# Mutating an antibody Fv against a DUF3127 domain-containing protein

The target was a DUF3127 domain-containing protein: MDNLKVKKIMPLQTGVSERGEWKSREVILEEIDERIQYPNQYLVRFTADRVNLVDSIKEGDTVSCHWSSRVREYRTKDGREMAAQELNGWGVKKENV

The starting heavy chain (HC) and light chain (LC), each numbered sequentially, were: VH: EVQLQQSGPELVKPGASVKMSCKASGYDFIKSYMHWVKQKPGQGLEWIGYILPGPDNTKYNEKFKGKATLTSDKSSSTAYMELSSLTSEDSAVYYCARESYLDYWGQGTLVTVSA VL: DIVMTQSPATLSVTPGDRVSLSCRASQSIRTDLHWYRQKSHESPRLLIKYASILESGIPSRFSGSGSGSDFTLSINSVEPEDVGVYYCQNSFTSTLTFGSGTKLEIK

A model of the two together, with the target as the first chain:
């Protein structure tokens, strides 16, 4: 998706799981359309070595971003069925506008 | 089955340029890093840079800025590296390799720069 | 750039020996460390990714350990086919760096 404003770059998150150490970084992107009062926003998550792509952008930049869109289904501790939309980023690049 | 097929050996004169290819198959080319690695005869491995073909992101080792140019053709799933202003220091085998943990490697392209 | 230091430079062993190859990073790289074997006149082959994860198709005699700045590749019983140069490589940043290699020889 092209022509997105970098609204916020979330802090780097790290941790340890049964599969070893992990890292992720989330970016809030917003569509740029002056005719729309409430432009669409996207929370895009970069993991592992993809986290390093976020170093090439900053808040306020106009970017193109590439993600795989997935739905993660899960159950809460009290047994409710839930689903979360996940945008797994695999590319991001500052645009020359 | 992931395969990286590189172009054949090159014998070139000093000051010329050479462009080599790395054709990928068996995986999603546009979403994966393609790295390039130099190995001079009898020496170790030196990272040149990468391309991420989908967004066309590139990054170069400072030593190779101005020497190497990385491009790709998404329709043919082929990554390219061009080396310019060749000298004897550029005589090496050049590998393409996939992802940052380099799980698949091409067979290498031998470049020989000879007067 | 993160400097990767491998030791020893050369290791001569008898088939069946247990061996350990060392790799040290100039700063913490967590577990973003990968190991390769390069046989004569061949491309490098990934053995271990992320310090300890055995790549599919690699014999179980190979194992990796460590995190932070000190890493070890172990071969619990060396076979003649294991002759070659072993490289470690970091991917902690977008700039990849390799160690200088350890040459494994059979006596």
């Amino acid at each position: 998706m092209d022509n997105l404003k970098v609204k916020k770059i979330m802090p780097l998150q790290t941790g340890v799981s049964e599969r070893g150490e992990w890292k992720s970084r989330e970016v809030i992107l917003e569509e740029i359309d002056e005719r729309i009062q409430y432009p669409n926003q996207y929370l895009v998550r970069f993991t592992a070595d993809r986290v390093n792509l976020v170093d090439s952008i900053k808040e306020g930049d106009t970017v193109s971003c590439h993600w795989s869109s997935r739905v993660r289904e899960y159950r809460t501790k009290d047994g409710r069925e839930m689903a979360a939309q996940e945008l797994n980023g695999w590319g991001v690049k500052k645009e020359n506008v | 089955e992931v395969q990286l097929q590189q172009s054949g050996p090159e014998l070139v004169k000093p000051g010329a340029s050479v462009k080599m290819s790395c054709k990928a198959s068996g995986y999603d080319f546009i979403k994966s890093y393609m790295h390039w690695v130099k190995q001079k005869p009898g020496q170790g491995l030196e990272w040149i840079g990468y391309i991420l073909p989908g967004p066309d992101n590139t990054k170069y080792n400072e030593k190779f800025k101005g020497k190497a140019t990385l491009t790709s053709d998404k329709s043919s799933s082929t990554a390219y590296m061009e080396l310019s202003s060749l000298t004897s220091e550029d005589s090496a085998v050049y590998y393409c390799a996939r992802e940052s943990y380099l799980d698949y490697w091409g067979q290498g392209t031998l470049v020989t720069v000879s007067a | 750039d993160i400097v990767m230091t491998q030791s020893p430079a050369t290791l001569s062993v008898t088939p069946g020996d247990r061996v350990s190859l060392s790799c040290r990073a100039s700063q913490s790289i967590r577990t973003d460390l990968h190991w390769y074997r390069q046989k004569s006149h061949e491309s490098p082959r990934l053995l271990i990714k992320y310090a300890s994860i055995l790549e599919s198709g690699i014999p179980s005699r190979f194992s990796g350990s460590g995190s932070g700045s000190d890493f070890t590749l172990s071969i619990n019983s060396v076979e003649p086919e294991d002759v070659g140069v072993y490289y470690c490589q970091n991917s902690f940043t977008s700039t990849l760096t390799f160690g200088s290699g350890t040459k494994l020889e059979i006596k």

All structures and outcomes here were computed, with no measured affinities behind them.

1. Glycine in place of LC Phe92, with proline in place of LC Thr95, was expected to lower affinity for the target. LC Phe92 had only grazed target Lys23 and Asn52, and LC Thr95 had made no lasting contact. The candidate could not be placed reliably, so the cause was unclear, though glycine and proline can both reshape a loop. The starting design remained the parent.

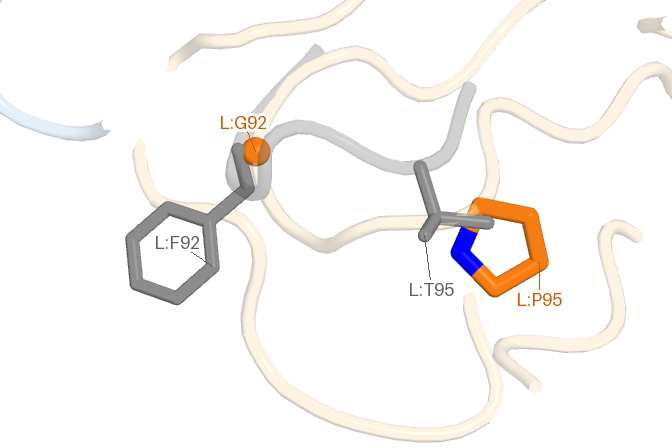
Glycine in place of LC Phe92 and proline in place of LC Thr95 on the parent's pose, with old side chains gray, new ones orange and no target residue (otherwise blue) near enough to draw. Throughout, dashed lines are the polar contacts of just the one model drawn; the description keeps to bonds found in a majority of the models.

2. Introducing leucine in place of HC Asn57 increased predicted affinity. This CDR-H2 residue gave up a hydrogen bond to the backbone of target Val92 and instead lay against target Lys93, whose long carbon stem probably suited a nonpolar neighbour. HC Pro55 gained a backbone hydrogen bond to that lysine while losing its packing with target Trp90 and Gly91. The candidate became the parent.

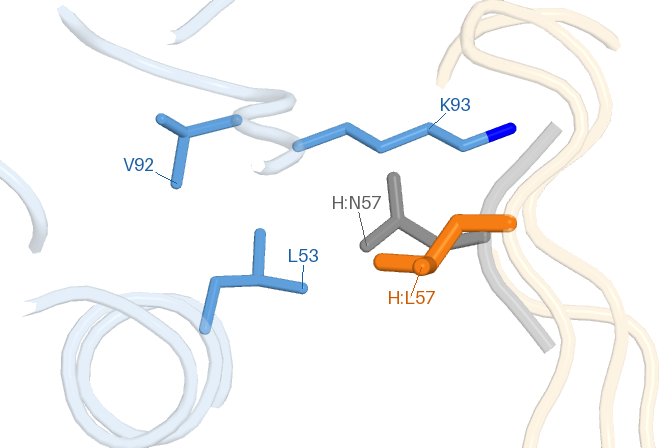
Leucine in place of HC Asn57, beside target Leu53, Val92 and Lys93.

3. With histidine in place of HC Tyr33, asparagine in place of HC Tyr50, tyrosine in place of HC Leu57 and isoleucine in place of LC Thr93, binding was predicted to weaken sharply. In the parent, HC Tyr33 had rested against target Arg50 and Leu53, and HC Leu57 against target Lys93; the other two made only glancing contact. No dependable pose emerged. Disturbed packing was plausible, but no single mutation could be blamed, and all were dropped.

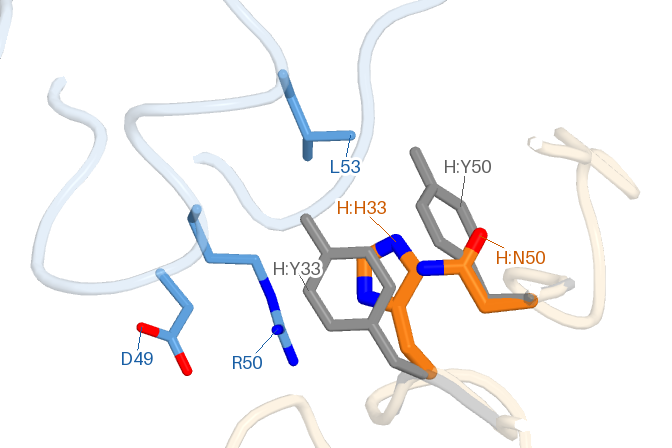
Histidine in place of HC Tyr33 and asparagine in place of HC Tyr50, overlaid on the parent's pose near target Asp49, Arg50 and Leu53.

4. In the candidate with aspartate in place of HC Tyr33 and phenylalanine in place of LC Thr93, the modelled hold on the target was far weaker. Its placement was uncertain. Aspartate removed the ring that had covered target Arg50 and Leu53 and may have repelled target Asp49, although added bulk at LC 93, beside target Asn52, could also have mattered. The parent was kept.

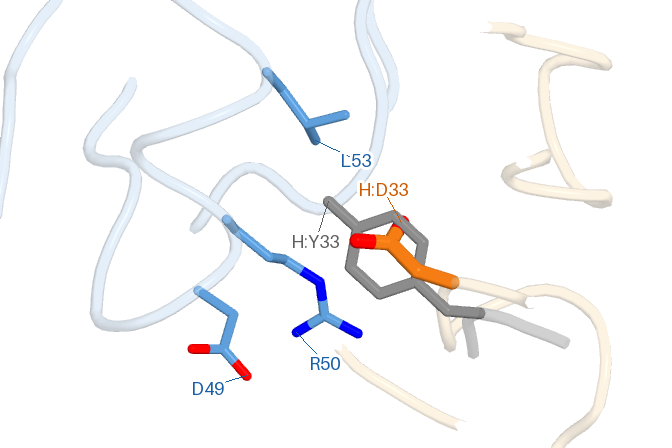
Aspartate in place of HC Tyr33, with target Asp49, Arg50 and Leu53.

5. Against the target, the candidate with alanine in place of HC Pro55 was predicted to perform better than the parent. Alanine kept the backbone hydrogen bond to target Lys93 and added packing against target His66, suggesting that a methyl group fitted this part of CDR-H2 better than proline's ring. Elsewhere, LC Ser91 gained a backbone hydrogen bond to target Asn52, while HC Ile30 and HC Leu52 eased away from target Trp90 and Leu53, respectively. Alanine was carried forward.

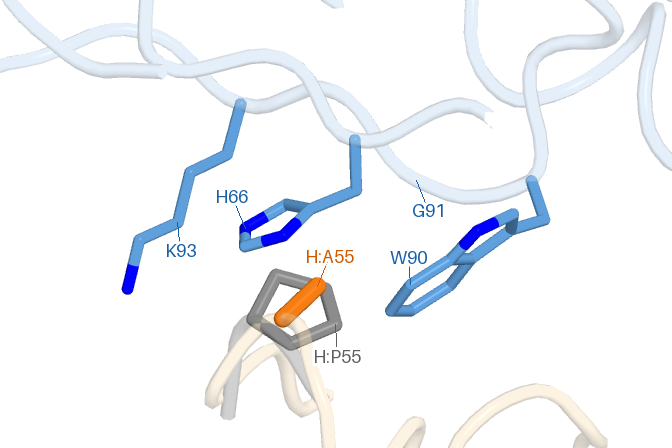
Alanine in place of HC Pro55, among target His66, Trp90, Gly91 and Lys93.

6. Phenylalanine in place of HC Tyr33, with asparagine in place of LC Thr31, was expected to raise affinity. The CDR-H1 ring still met target Asp49, Arg50 and Leu53, so the tyrosine hydroxyl appeared dispensable. In CDR-L1, asparagine stayed against target Glu21 but lacked threonine's hydrogen bond in this model. These contacts did not explain the gain or reveal which mutation supplied it. Both entered the parent.

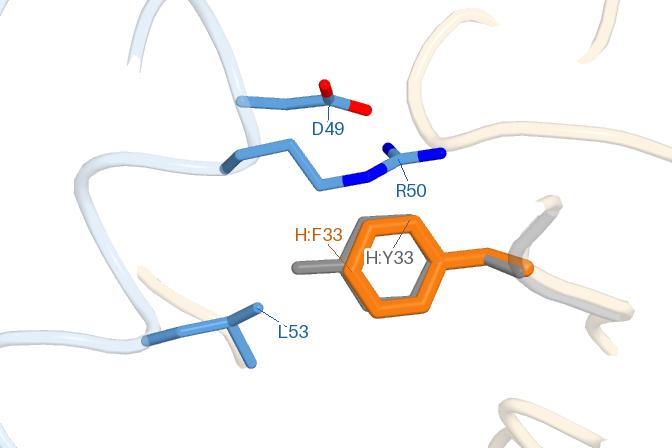
Phenylalanine in place of HC Tyr33, with target Asp49, Arg50 and Leu53.

7. When serine was put in place of LC Thr93 and glutamine in place of LC Ser94, binding was predicted to persist about unchanged. Both original CDR-L3 residues had merely brushed target Asn52, as did the new serine. The longer glutamine packed against target Asn52 and Leu53 and formed hydrogen bonds to target Ser56 and the Asn52 backbone. The cost of ordering a flexible polar side chain may have offset these contacts. Neither mutation was kept.

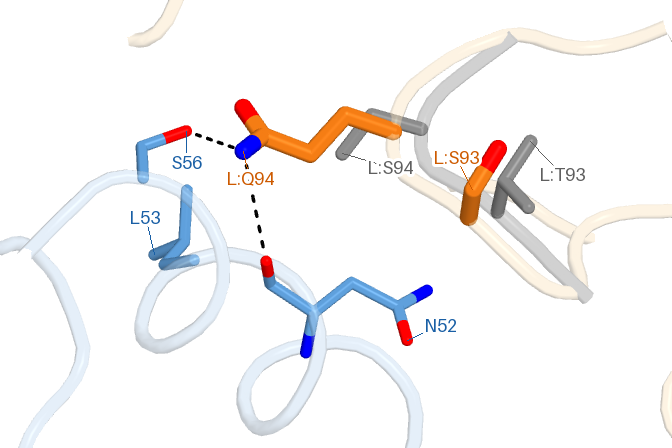
Serine in place of LC Thr93 and glutamine in place of LC Ser94, near target Asn52, Leu53 and Ser56.

8. In the candidate with tyrosine in place of LC Phe92, the computed hold on the target was essentially unchanged. Phenylalanine had made a backbone hydrogen bond to target Asn52, whereas tyrosine only skimmed target Lys23 and Asn52. The added hydroxyl apparently found no useful partner, and the parent stood.

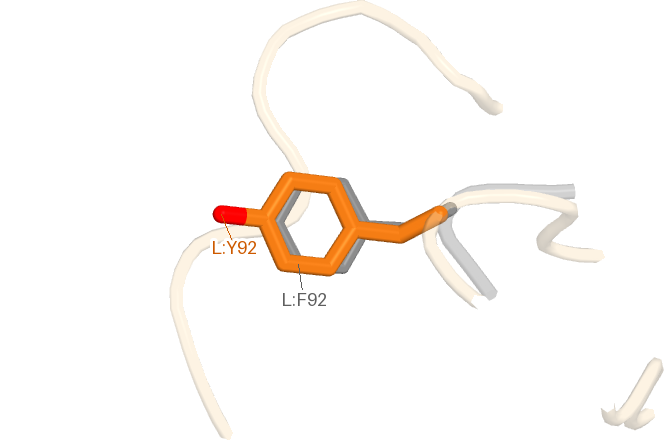
Tyrosine in place of LC Phe92, with no target residue close enough to draw.

9. The candidate with histidine in place of HC Leu52 and aspartate in place of HC Glu99 was predicted to perform far worse than the parent. HC Glu99, in CDR-H3, had formed a salt bridge with target Arg50, and HC Leu52 had lightly touched target Leu53, Trp90 and Gly91. A shorter acid might have fallen short of the arginine, and polar histidine might have suited the nonpolar patch poorly. No trustworthy pose was available to check either idea, and the pair was discarded.

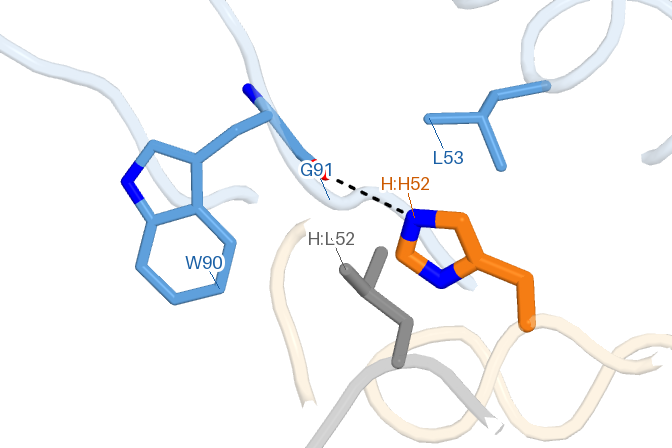
Histidine in place of HC Leu52, facing target Leu53, Trp90 and Gly91.

10. Valine in place of HC Ala55, with phenylalanine in place of HC Leu57, was expected to lower affinity. Both positions kept their contacts with target Lys93, and valine added packing against target His66 and Gly91. However, neighbouring HC Asp56 lost its backbone hydrogen bond to that lysine, and a backbone bond to target Asn52 shifted from LC Ser91 to LC Thr93. The extra bulk may have displaced CDR-H2. The smaller residues stayed.

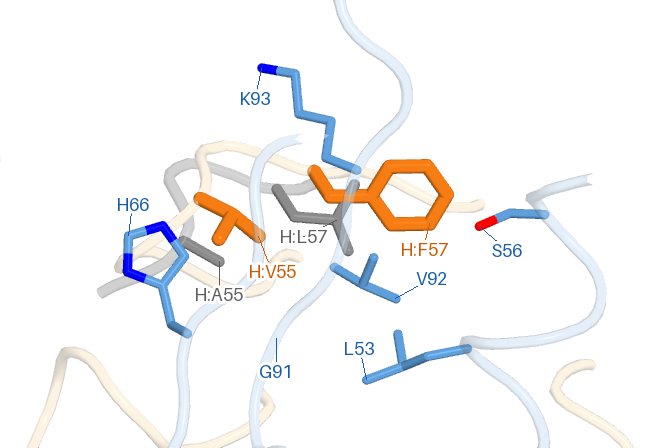
Valine in place of HC Ala55 and phenylalanine in place of HC Leu57, near target His66, Gly91, Val92 and Lys93.

11. Introducing alanine in place of HC Gly54, leucine in place of HC Ser100, tyrosine in place of LC Ser91 and glycine in place of LC Ser94 greatly decreased predicted affinity. HC Ser100 had hydrogen-bonded to target Asp49, and LC Ser91 had made a backbone bond to target Asn52; the other two hardly reached the target. Large side chains may have crowded this polar patch, but the candidate had no convincing pose and the mutations could not be separated. None was retained.

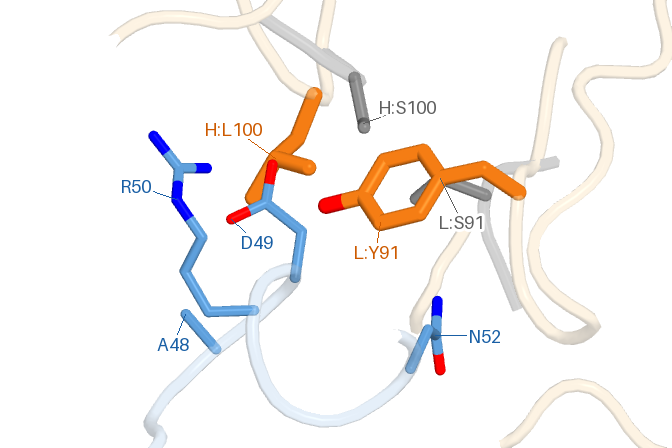
Leucine in place of HC Ser100 and tyrosine in place of LC Ser91, overlaid on the parent's pose beside target Ala48, Asp49, Arg50 and Asn52.

12. When glycine in place of LC Ser94 was applied alone, binding was predicted to stay about the same. Either residue only grazed target Asn52. Other contacts rearranged, with target Asp49 taking a hydrogen bond from LC Tyr50 instead of HC Ser100. The preceding candidate's decline therefore probably involved its other mutations. The parent was unchanged.

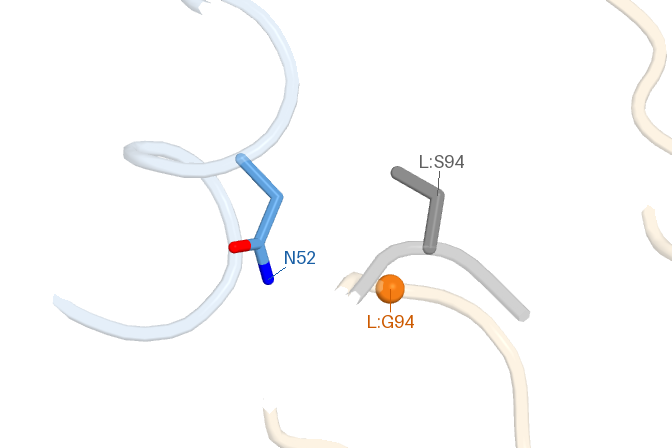
Glycine in place of LC Ser94, next to target Asn52.

13. In the candidate with glycine in place of HC Ala55, the modelled hold on the target was far weaker. Alanine had supplied a backbone hydrogen bond to target Lys93. Glycine could in principle do the same, yet no reliable pose was found. Removing the methyl group may have loosened the loop or forfeited its intermittent packing against target His66. Alanine stayed.

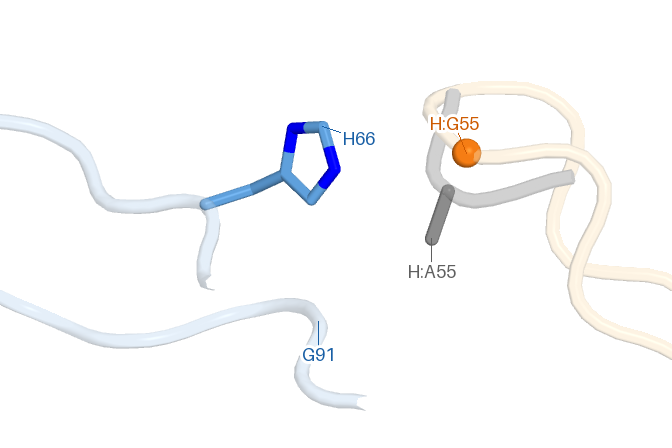
Glycine in place of HC Ala55, overlaid on the parent's pose near target His66 and Gly91.

14. The candidate with histidine in place of HC Ser32, isoleucine in place of HC Leu52, threonine in place of LC Ser91 and tyrosine in place of LC Phe92 was predicted to outperform the parent. Isoleucine settled against target Leu53 and Trp90, which leucine had only brushed. Threonine kept the backbone bond to target Asn52 and added a hydrogen bond to target Asp49, which also exchanged HC Ser100 for LC Tyr50 as a partner. The new histidine and tyrosine made little contact, so isoleucine and threonine seemed the likelier contributors, though neither was tested alone. All four were carried forward.

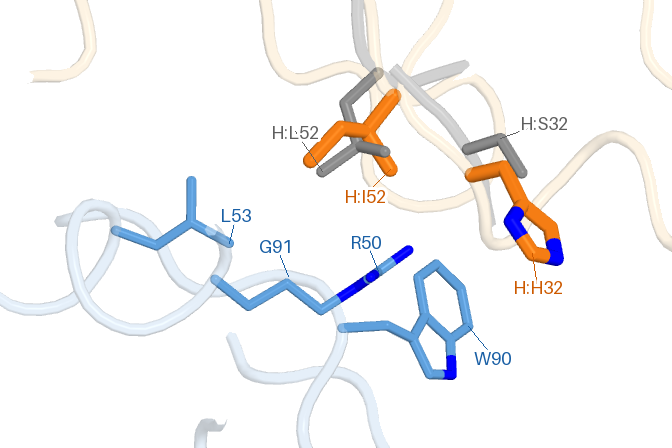
Isoleucine in place of HC Leu52 and histidine in place of HC Ser32, with target Arg50, Leu53, Trp90 and Gly91.

15. Serine in place of both HC His32 and LC Asn31 was expected to leave affinity roughly intact. Either residue at HC 32 scarcely reached target Arg50. At LC 31, serine still packed against and hydrogen-bonded to target Glu21, whose backbone asparagine had bonded in the parent. Both positions seemed tolerant of these exchanges, and the parent was kept.

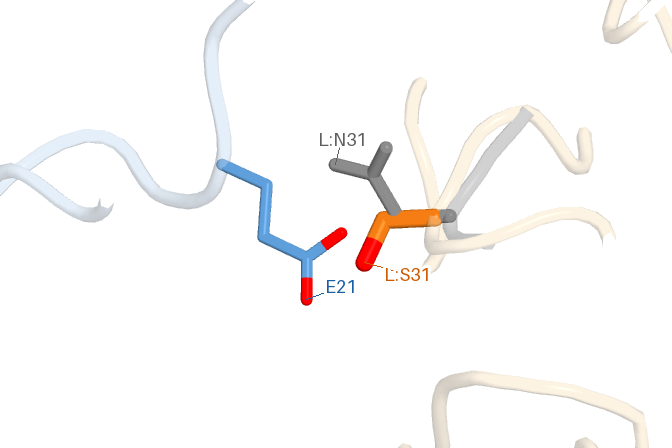
Serine in place of LC Asn31, beside target Glu21.

Candidate 14 was the best overall, predicted to bind far better than the starting design, with moderate confidence in its modelled interface: VH: EVQLQQSGPELVKPGASVKMSCKASGYDFIKHFMHWVKQKPGQGLEWIGYIIPGADLTKYNEKFKGKATLTSDKSSSTAYMELSSLTSEDSAVYYCARESYLDYWGQGTLVTVSA VL: DIVMTQSPATLSVTPGDRVSLSCRASQSIRNDLHWYRQKSHESPRLLIKYASILESGIPSRFSGSGSGSDFTLSINSVEPEDVGVYYCQNTYTSTLTFGSGTKLEIK

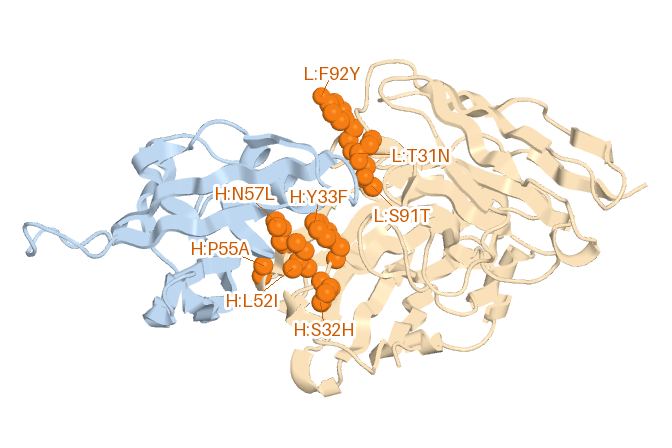
The whole final complex, with the target pale blue, the binder pale orange and side chains that differ from the start as orange spheres.

The predictions favored modest nonpolar side chains in CDR-H2: isoleucine at HC 52 against target Leu53 and Trp90, alanine at HC 55 beside target His66, and leucine at HC 57 along target Lys93, which also took backbone hydrogen bonds from HC 55 and HC 56. Only the alanine and leucine gains were isolated. Nearby, the best model placed a phenyl ring at HC 33 over target Arg50 and Leu53, and HC Lys31 against target Arg50, Ser68 and Trp90.

Around this packing, the favored design kept salt bridges from HC Glu99 to target Arg50, LC Arg30 to target Glu21 and LC Asp32 to target Lys23. Small polar residues at HC 100 and LC 91 joined LC Tyr50 around target Asp49, and another at LC 31 met target Glu21.

The predictions argued most directly against glycine at HC 55. From combined mutations only, they also cautioned against histidine or aspartate at HC 33, histidine at HC 52, a shorter acid at HC 99, glycine at LC 92 paired with proline at LC 95, and bulky residues at HC 55, HC 57, HC 100 or LC 91. Extra contacts from LC 94 brought no predicted benefit.